Q: What is the target?

A: It is an antitoxin Xre/MbcA/ParS-like toxin-binding domain-containing protein from Sphingomonas, possibly just one domain of it. All structures here are computed, and the effects on binding are estimates that no experiment has tested.

Q: The target sequence is MTSSLIDQIENFLGQHSMSPITFGRKALGDPHFVRDLRGGRDVRLSTVERVKEFMEGYRADQPPFVKQPRRHRRTAPGMATA

The starting 80-residue minibinder is MSEAQLREEAEDFIEVMREWRRENGLSSDVEADFRSPKYSPRTRREMYLAAAAQLIGPGTFSEATRERIVDAAIRILAAR

The predicted pose of the binder on its target:
């Protein structure tokens, strides 16, 4: 069994020297996301997928060259809108 | 942490501090701390450090990194 989402996020924060509040803003536009997740907030699968896609595509010092990384699939788990 | 990252973190901290104050029945006009100060600069810095420890999240950054973020936030707010 792989790490939980929160464990993956905590590792990402340390790896990239990024605060929880900046992570939430960048990944979802919600600076409280990590705090709420730490507190046991229920998270929709689509939100989990968006957060994982953010972490997979993140590059620290580059402009957002991945404006639509793989996110613009036509449905929730495959929409092409990125 | 680059200067761009530091400024970005400081701006995000400012917004979260604003929102926290609103949620707790306090004024969310954090710029007023600098235009109509109620506390000495030293006391205000101590309050901001306590807020950063709570709002950014324990155990994520070193104390030194949180201090850098707070000092950047102070500079940003003082210039507004």
């Amino acid at each position: 069994m792989t790490s939980s989402l929160i464990d993956q996020i905590e590792n990402f924060l340390g790896q990239h020297s990024m605060s929880p509040i900046t992570f939430g803003r960048k990944a979802l536009g919600d600076p409280h996301f990590v705090r709420d997740l730490r507190g046991g907030r229920d998270v929709r699968l689509s939100t989990v997928e968006r957060v994982k896609e953010f972490m997979e595509g993140y590059r620290a010092d580059q402009p957002p060259f991945v404006k639509q990384p793989r996110r613009h699939r036509r449905t929730a788990p495959g929409m092409a809108t990125a | 942490m680059s200067e761009a990252q530091l400024r970005e973190e400081a701006e995000d901290f400012i917004e979260v501090m604003r929102e926290w104050r609103r949620e707790n029945g306090l004024s969310s006009d954090v710029e007023a701390d600098f235009r109509s100060p109620k506390y000495s600069p030293r006391t205000r810095r101590e309050m901001y450090l306590a807020a950063a420890a709570q709002l950014i999240g324990p155990g994520t950054f070193s104390e030194a990194t949180r201090e850098r973020i707070v000092d950047a936030a102070i500079r940003i707010l003082a210039a507004r």

Where is the site?

A: It centers on the target's Ser17–Ser19 loop and the helical residues Pro20, Ile21, Thr22, Arg25 and Lys26, extending to Pro31, His32 and Arg38. Each variant is compared with the reference, the best design so far, which is initially the starting binder.

Q: Should S28G be considered a downgrade from the reference?

A: Yes, a predicted downgrade. Neither serine nor glycine keeps a steady target contact at this binder loop position. Glycine may loosen the loop, but the contacts offer no explanation.

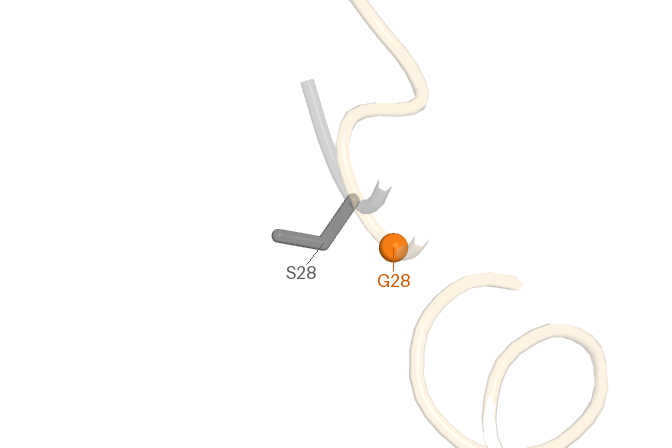
S28G, with no target residue near enough to draw; close-ups show old side chains in gray, new ones in orange and target residues in blue. Here and below, any dashes link polar atoms that lie close in one sampled model; the discussion ignores those that don't recur across predictions.

Q: Briefly: T60V and binding?

A: Predicted to impair it. The binder's loop residue Thr60 rests against the target's Leu13 and Pro20 and hydrogen-bonds to Arg38. Valine keeps only the Leu13 contact. It is similar in size but has no hydroxyl, so that polar group probably matters.

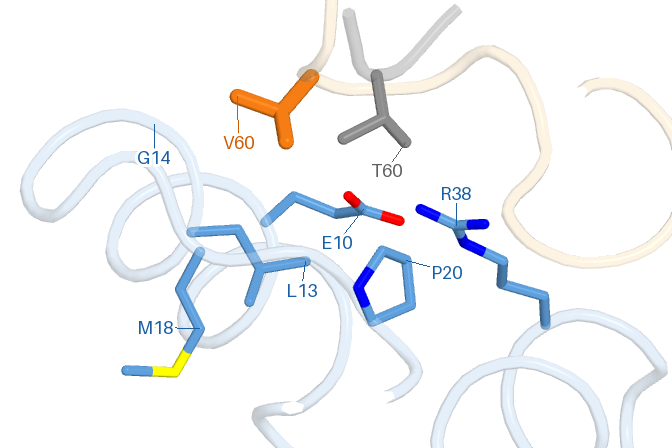
T60V beside target Leu13, Pro20 and Arg38.

Q: Does E8L+E9F+V16I make this a weaker binder?

A: Yes, far weaker by prediction, with no reliable bound arrangement. In the binder's first helix, Glu8 forms salt bridges with target Arg25 and Lys26, Glu9 hydrogen-bonds to Ser19 and Thr22, and Val16 touches Ile21 and Pro31. Replacing two carboxylates with hydrophobic groups plausibly starves this polar patch of partners, though no single substitution can be blamed.

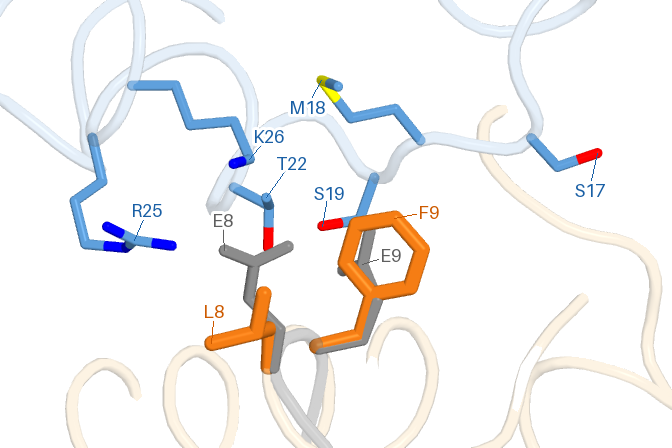
E9F and E8L overlaid on the reference pose, near target Ser19, Thr22, Arg25 and Lys26.

Q: Does D12H+E19L+G57W weaken or strengthen binding?

A: It weakens predicted binding sharply, leaving the placement uncertain. The binder's Asp12 pairs with target Arg25 and hydrogen-bonds to Thr22, Glu19 hydrogen-bonds to His32, and Gly57 grazes Arg38. Lost acidic groups or tryptophan's bulk in the loop could each contribute.

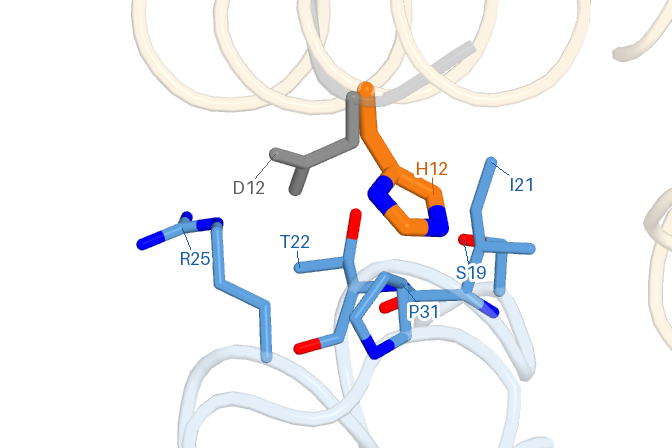
D12H overlaid on the reference pose, near target Ile21, Thr22 and Arg25.

Q: Could Q5L+E8H+E19Q weaken the interaction?

A: Yes, it likely weakens it greatly, and no dependable pose emerges. The binder's Gln5 only brushes target His16 and Ser17. Histidine at position 8 lacks the negative charge that suits Arg25 and Lys26, and glutamine removes the charge beside His32. Their separate effects are unknown.

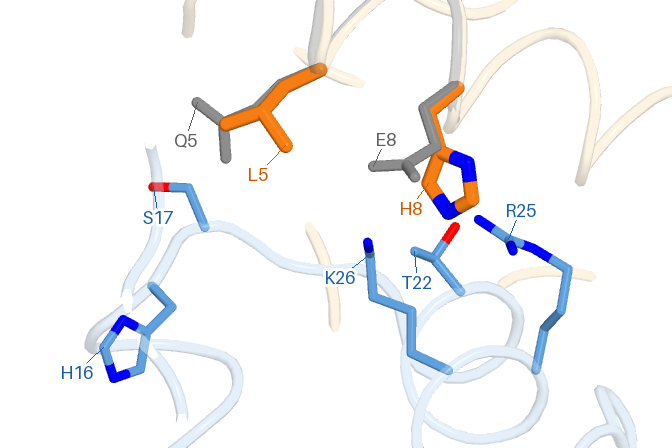
E8H and Q5L overlaid on the reference pose, near target His16, Ser17, Arg25 and Lys26.

Q: Is E9L a downgrade from the reference?

A: Yes, a large predicted downgrade, without a trustworthy docking position. The binder's Glu9 hydrogen-bonds to the backbone and side chain of target Ser19, and to Thr22. Leucine can make none of these bonds. Since it is the only substitution, this network appears to anchor the interface.

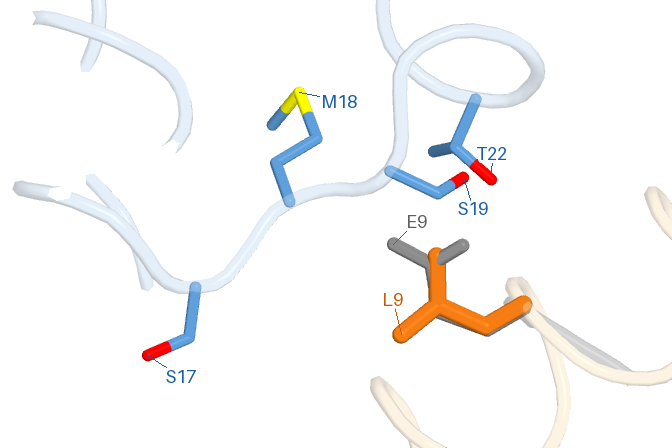
E9L overlaid on the reference pose, near target Ser19 and Thr22.

Q: In short, what does F61W do to binding?

A: It is expected to impair it. Both rings lie against the target's Ser17, Met18 and Ser19, so the contacts do not explain the loss. The larger indole may fit this binder loop position less comfortably.

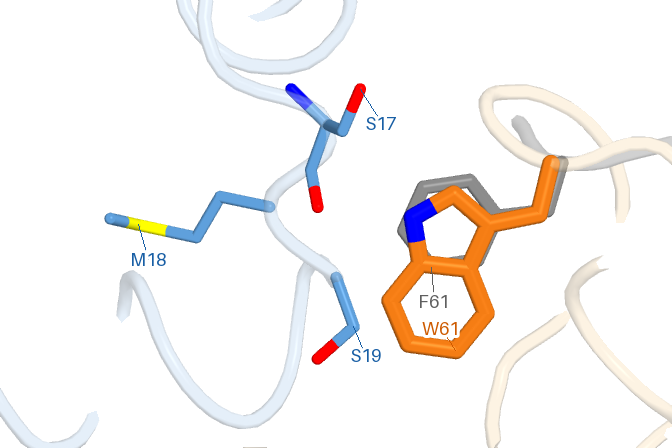
F61W beside target Ser17, Met18 and Ser19.

Q: Might E8D+E9L+F61V make the binder weaker?

A: Yes, much weaker in the prediction, which settles on no clear pose. E9L already has that effect alone. Aspartate shortens the binder's reach toward target Arg25 and Lys26, and valine offers less surface to the Ser17–Ser19 loop, but any added cost is hidden.

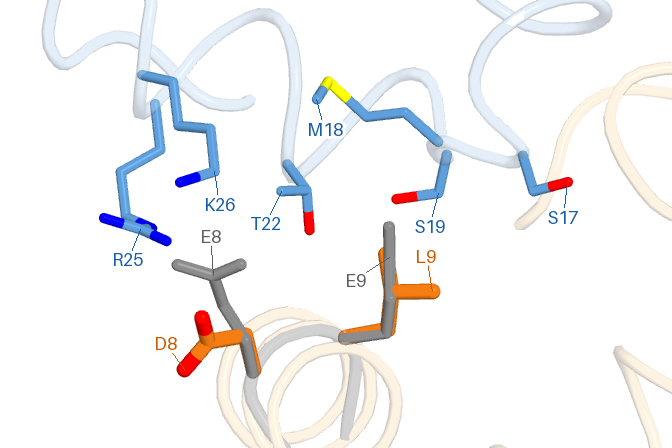
E9L and E8D overlaid on the reference pose, near target Ser19, Thr22, Arg25 and Lys26.

Q: Does I56F strengthen or weaken binding?

A: It strengthens predicted binding and becomes the reference. Ile56, in the binder's third helix, only skims target Ser19, Pro20 and Ile21. Phenylalanine packs against Ser19 and Ile21, while its backbone hydrogen-bonds to Arg38, so the ring seems to fill underused space. The binder's Met1 also gains contact with Ser17, and its Leu55 with Ile21, although Asp12 loses touch with Ile21.

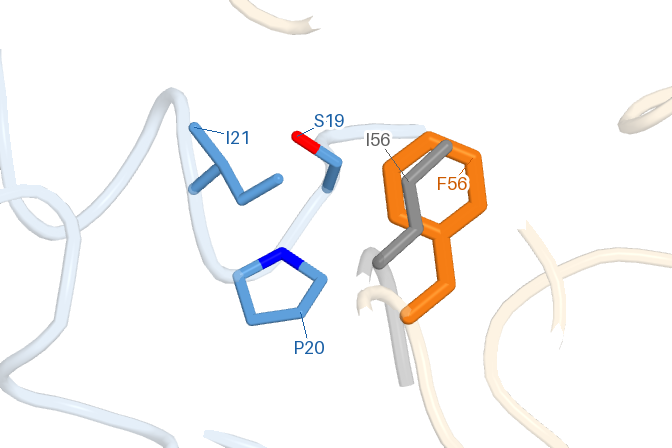
I56F beside target Ser19, Pro20 and Ile21.

Q: Could Q5L+L55V+T60A weaken the interaction?

A: Yes, probably by a wide margin, and the modeled placement is unreliable. In the reference, the binder's Gln5 hydrogen-bonds to the target's His16 backbone, Leu55 leans on Ile21, and Thr60 touches Pro20 and bonds to Arg38. The variant removes two polar groups and shortens a hydrophobic one. This fits the T60V result without isolating a cause.

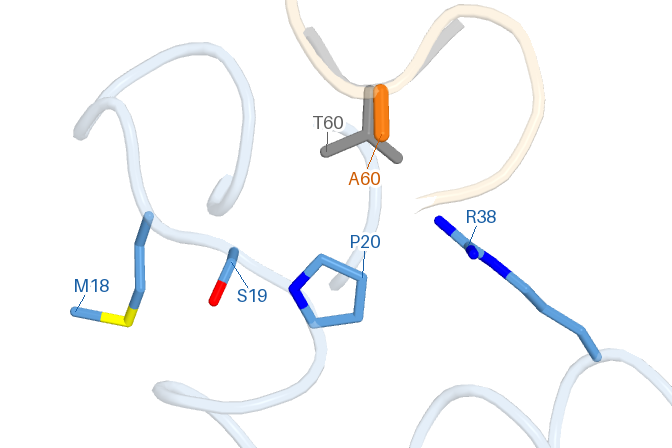
T60A near target Pro20 and Arg38.

Q: Should Q5H+E19D+Q54D count as a downgrade?

A: No, a predicted upgrade, and all three substitutions join Phe56 in the reference. The binder's His5 trades the bond to target His16 for one to the Ser17 backbone, and also packs against Ser17. Asp19 keeps the hydrogen bond to His32 and adds packing there. Position 54 makes no lasting target contact before or after. Elsewhere, the binder's Glu23 gains a salt bridge with Arg35, while Leu55 eases off Ile21. Both ends of the first helix seem better attached, but the credit cannot be divided.

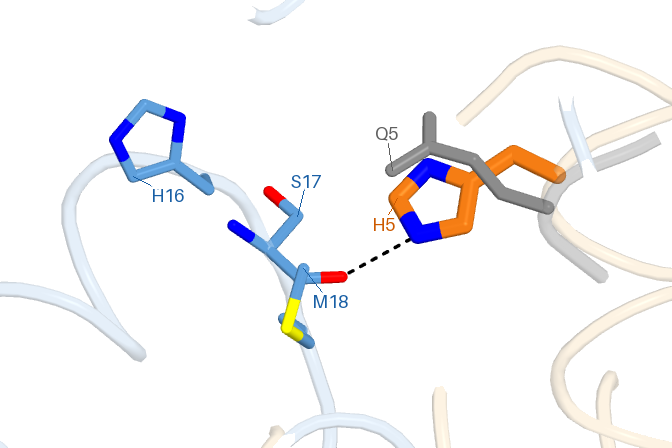
Q5H beside target His16, Ser17 and Met18.

Q: Briefly: H5D+F13K+D19L and binding?

A: Predicted to impair it severely, with no convincing pose. Aspartate removes the binder's ring against target Ser17, and leucine cannot hydrogen-bond to His32. The binder's Phe13 hardly reaches Ile21, so a lysine there might instead disturb the binder's own packing. Any of these could matter.

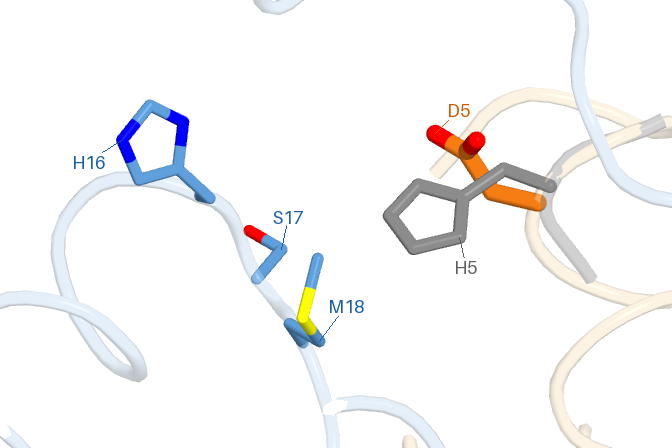
H5D overlaid on the reference pose, near target His16, Ser17 and Met18.

Q: Would D19Y+L55M+F61W make this a weaker binder?

A: Yes, far weaker as modeled, and its position is uncertain. Tyrosine replaces the binder's small acidic partner for target His32. Methionine replaces a leucine only lightly touching Pro20, Ile21 and Arg35. Tryptophan, facing the Ser17–Ser19 loop, was unfavorable alone in an earlier reference, but may be only part of the cause.

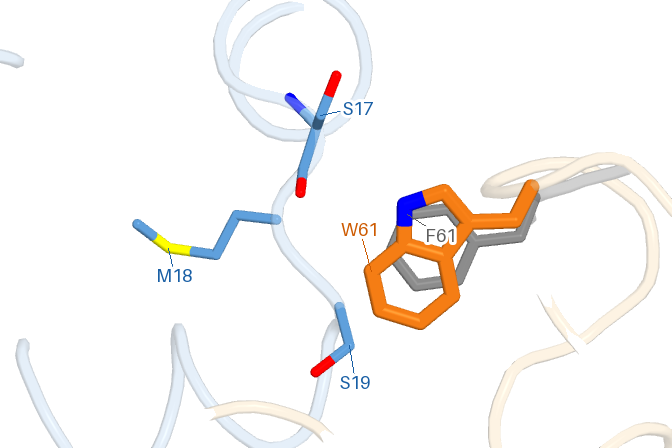
F61W overlaid on the reference pose, near target Ser17, Met18 and Ser19.

Q: Does R21Q weaken or strengthen binding?

A: It weakens it in the prediction. Neither residue at this position in the binder's first helix steadily touches the target, so the contacts leave the result unexplained. Arginine may help support the binder's fold.

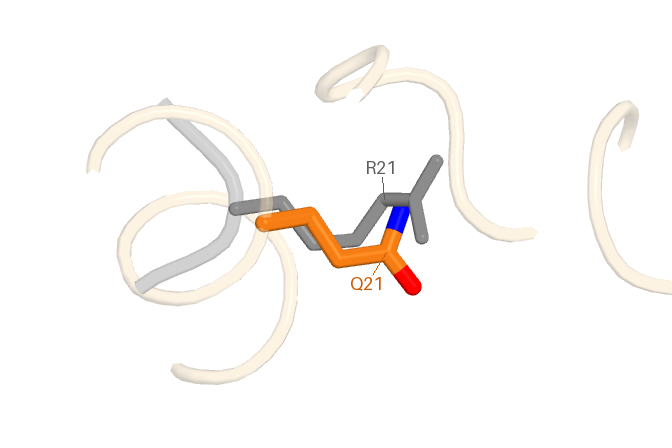
R21Q, with no target residue near enough to draw.

Q: Could G57A weaken the interaction?

A: Yes, it likely weakens it considerably. Both residues barely reach target Arg38, yet the pose shifts. The binder's Leu55 regains packing with Ile21, but Asp19 loses His32 entirely and Glu23 loses its salt bridge to Arg35. Glycine may permit a loop shape or close approach that even a methyl group disrupts.

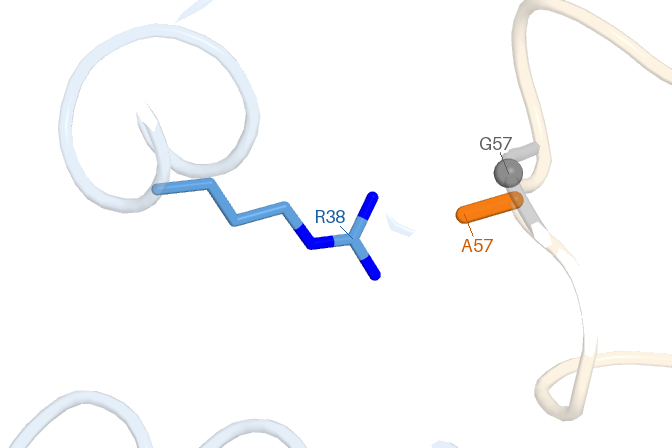
G57A near target Arg38, with the reference binder overlaid on the variant's pose.

Q: Is D19Y a downgrade from the reference?

A: Yes, a large predicted downgrade. The binder's Tyr19 still lies against target His32, but the hydrogen bond disappears, as does the salt bridge from the binder's Glu23 to Arg35. Packing alone apparently cannot replace a compact carboxylate here.

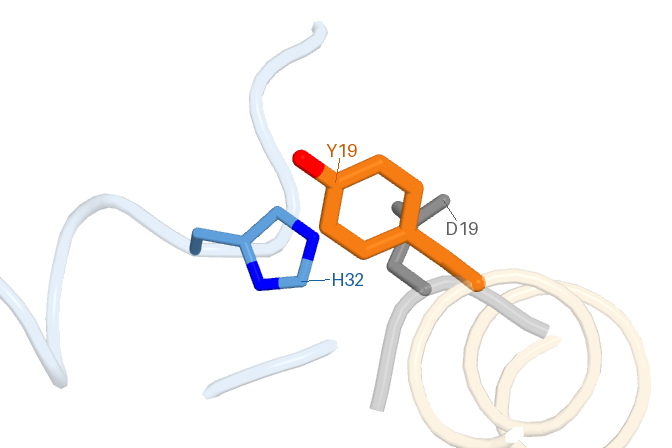
D19Y beside target His32.

Q: Which design is best overall?

A: The one carrying Q5H+E19D+Q54D+I56F. It is predicted to bind far better than the start, with a confidently modeled interface.

Its sequence is MSEAHLREEAEDFIEVMRDWRRENGLSSDVEADFRSPKYSPRTRREMYLAAAADLFGPGTFSEATRERIVDAAIRILAAR

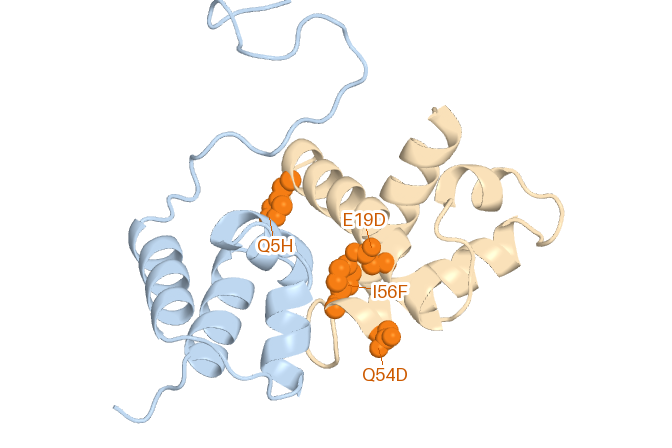
The final complex, with the target pale blue, the binder pale orange and side chains that differ from the start as orange spheres.

Q: What does this target want from a binder?

A: The predictions favor an acidic helix face. The binder's Glu9 bonds to target Ser19 and Thr22, Glu8 and Asp12 meet the basic Arg25/Lys26 patch, Asp19 bonds to His32, and Glu23 pairs with Arg35. Single substitutions support the roles of positions 9 and 19 most directly. On the same helix, His5 meets target Ser17, while Val16 lies against Ile21, Pro31 and His32.

Alongside that helix, the models favor the binder's Phe56 over target Ser19–Ile21, Phe61 against Ser17–Ser19, a hydroxyl at position 60 for Arg38, and glycine at 57. They disfavor swapping the interface acids for hydrophobic residues, enlarging Phe61 to tryptophan, and assuming that binder residues without target contacts, such as Arg21 and Ser28, are free to change.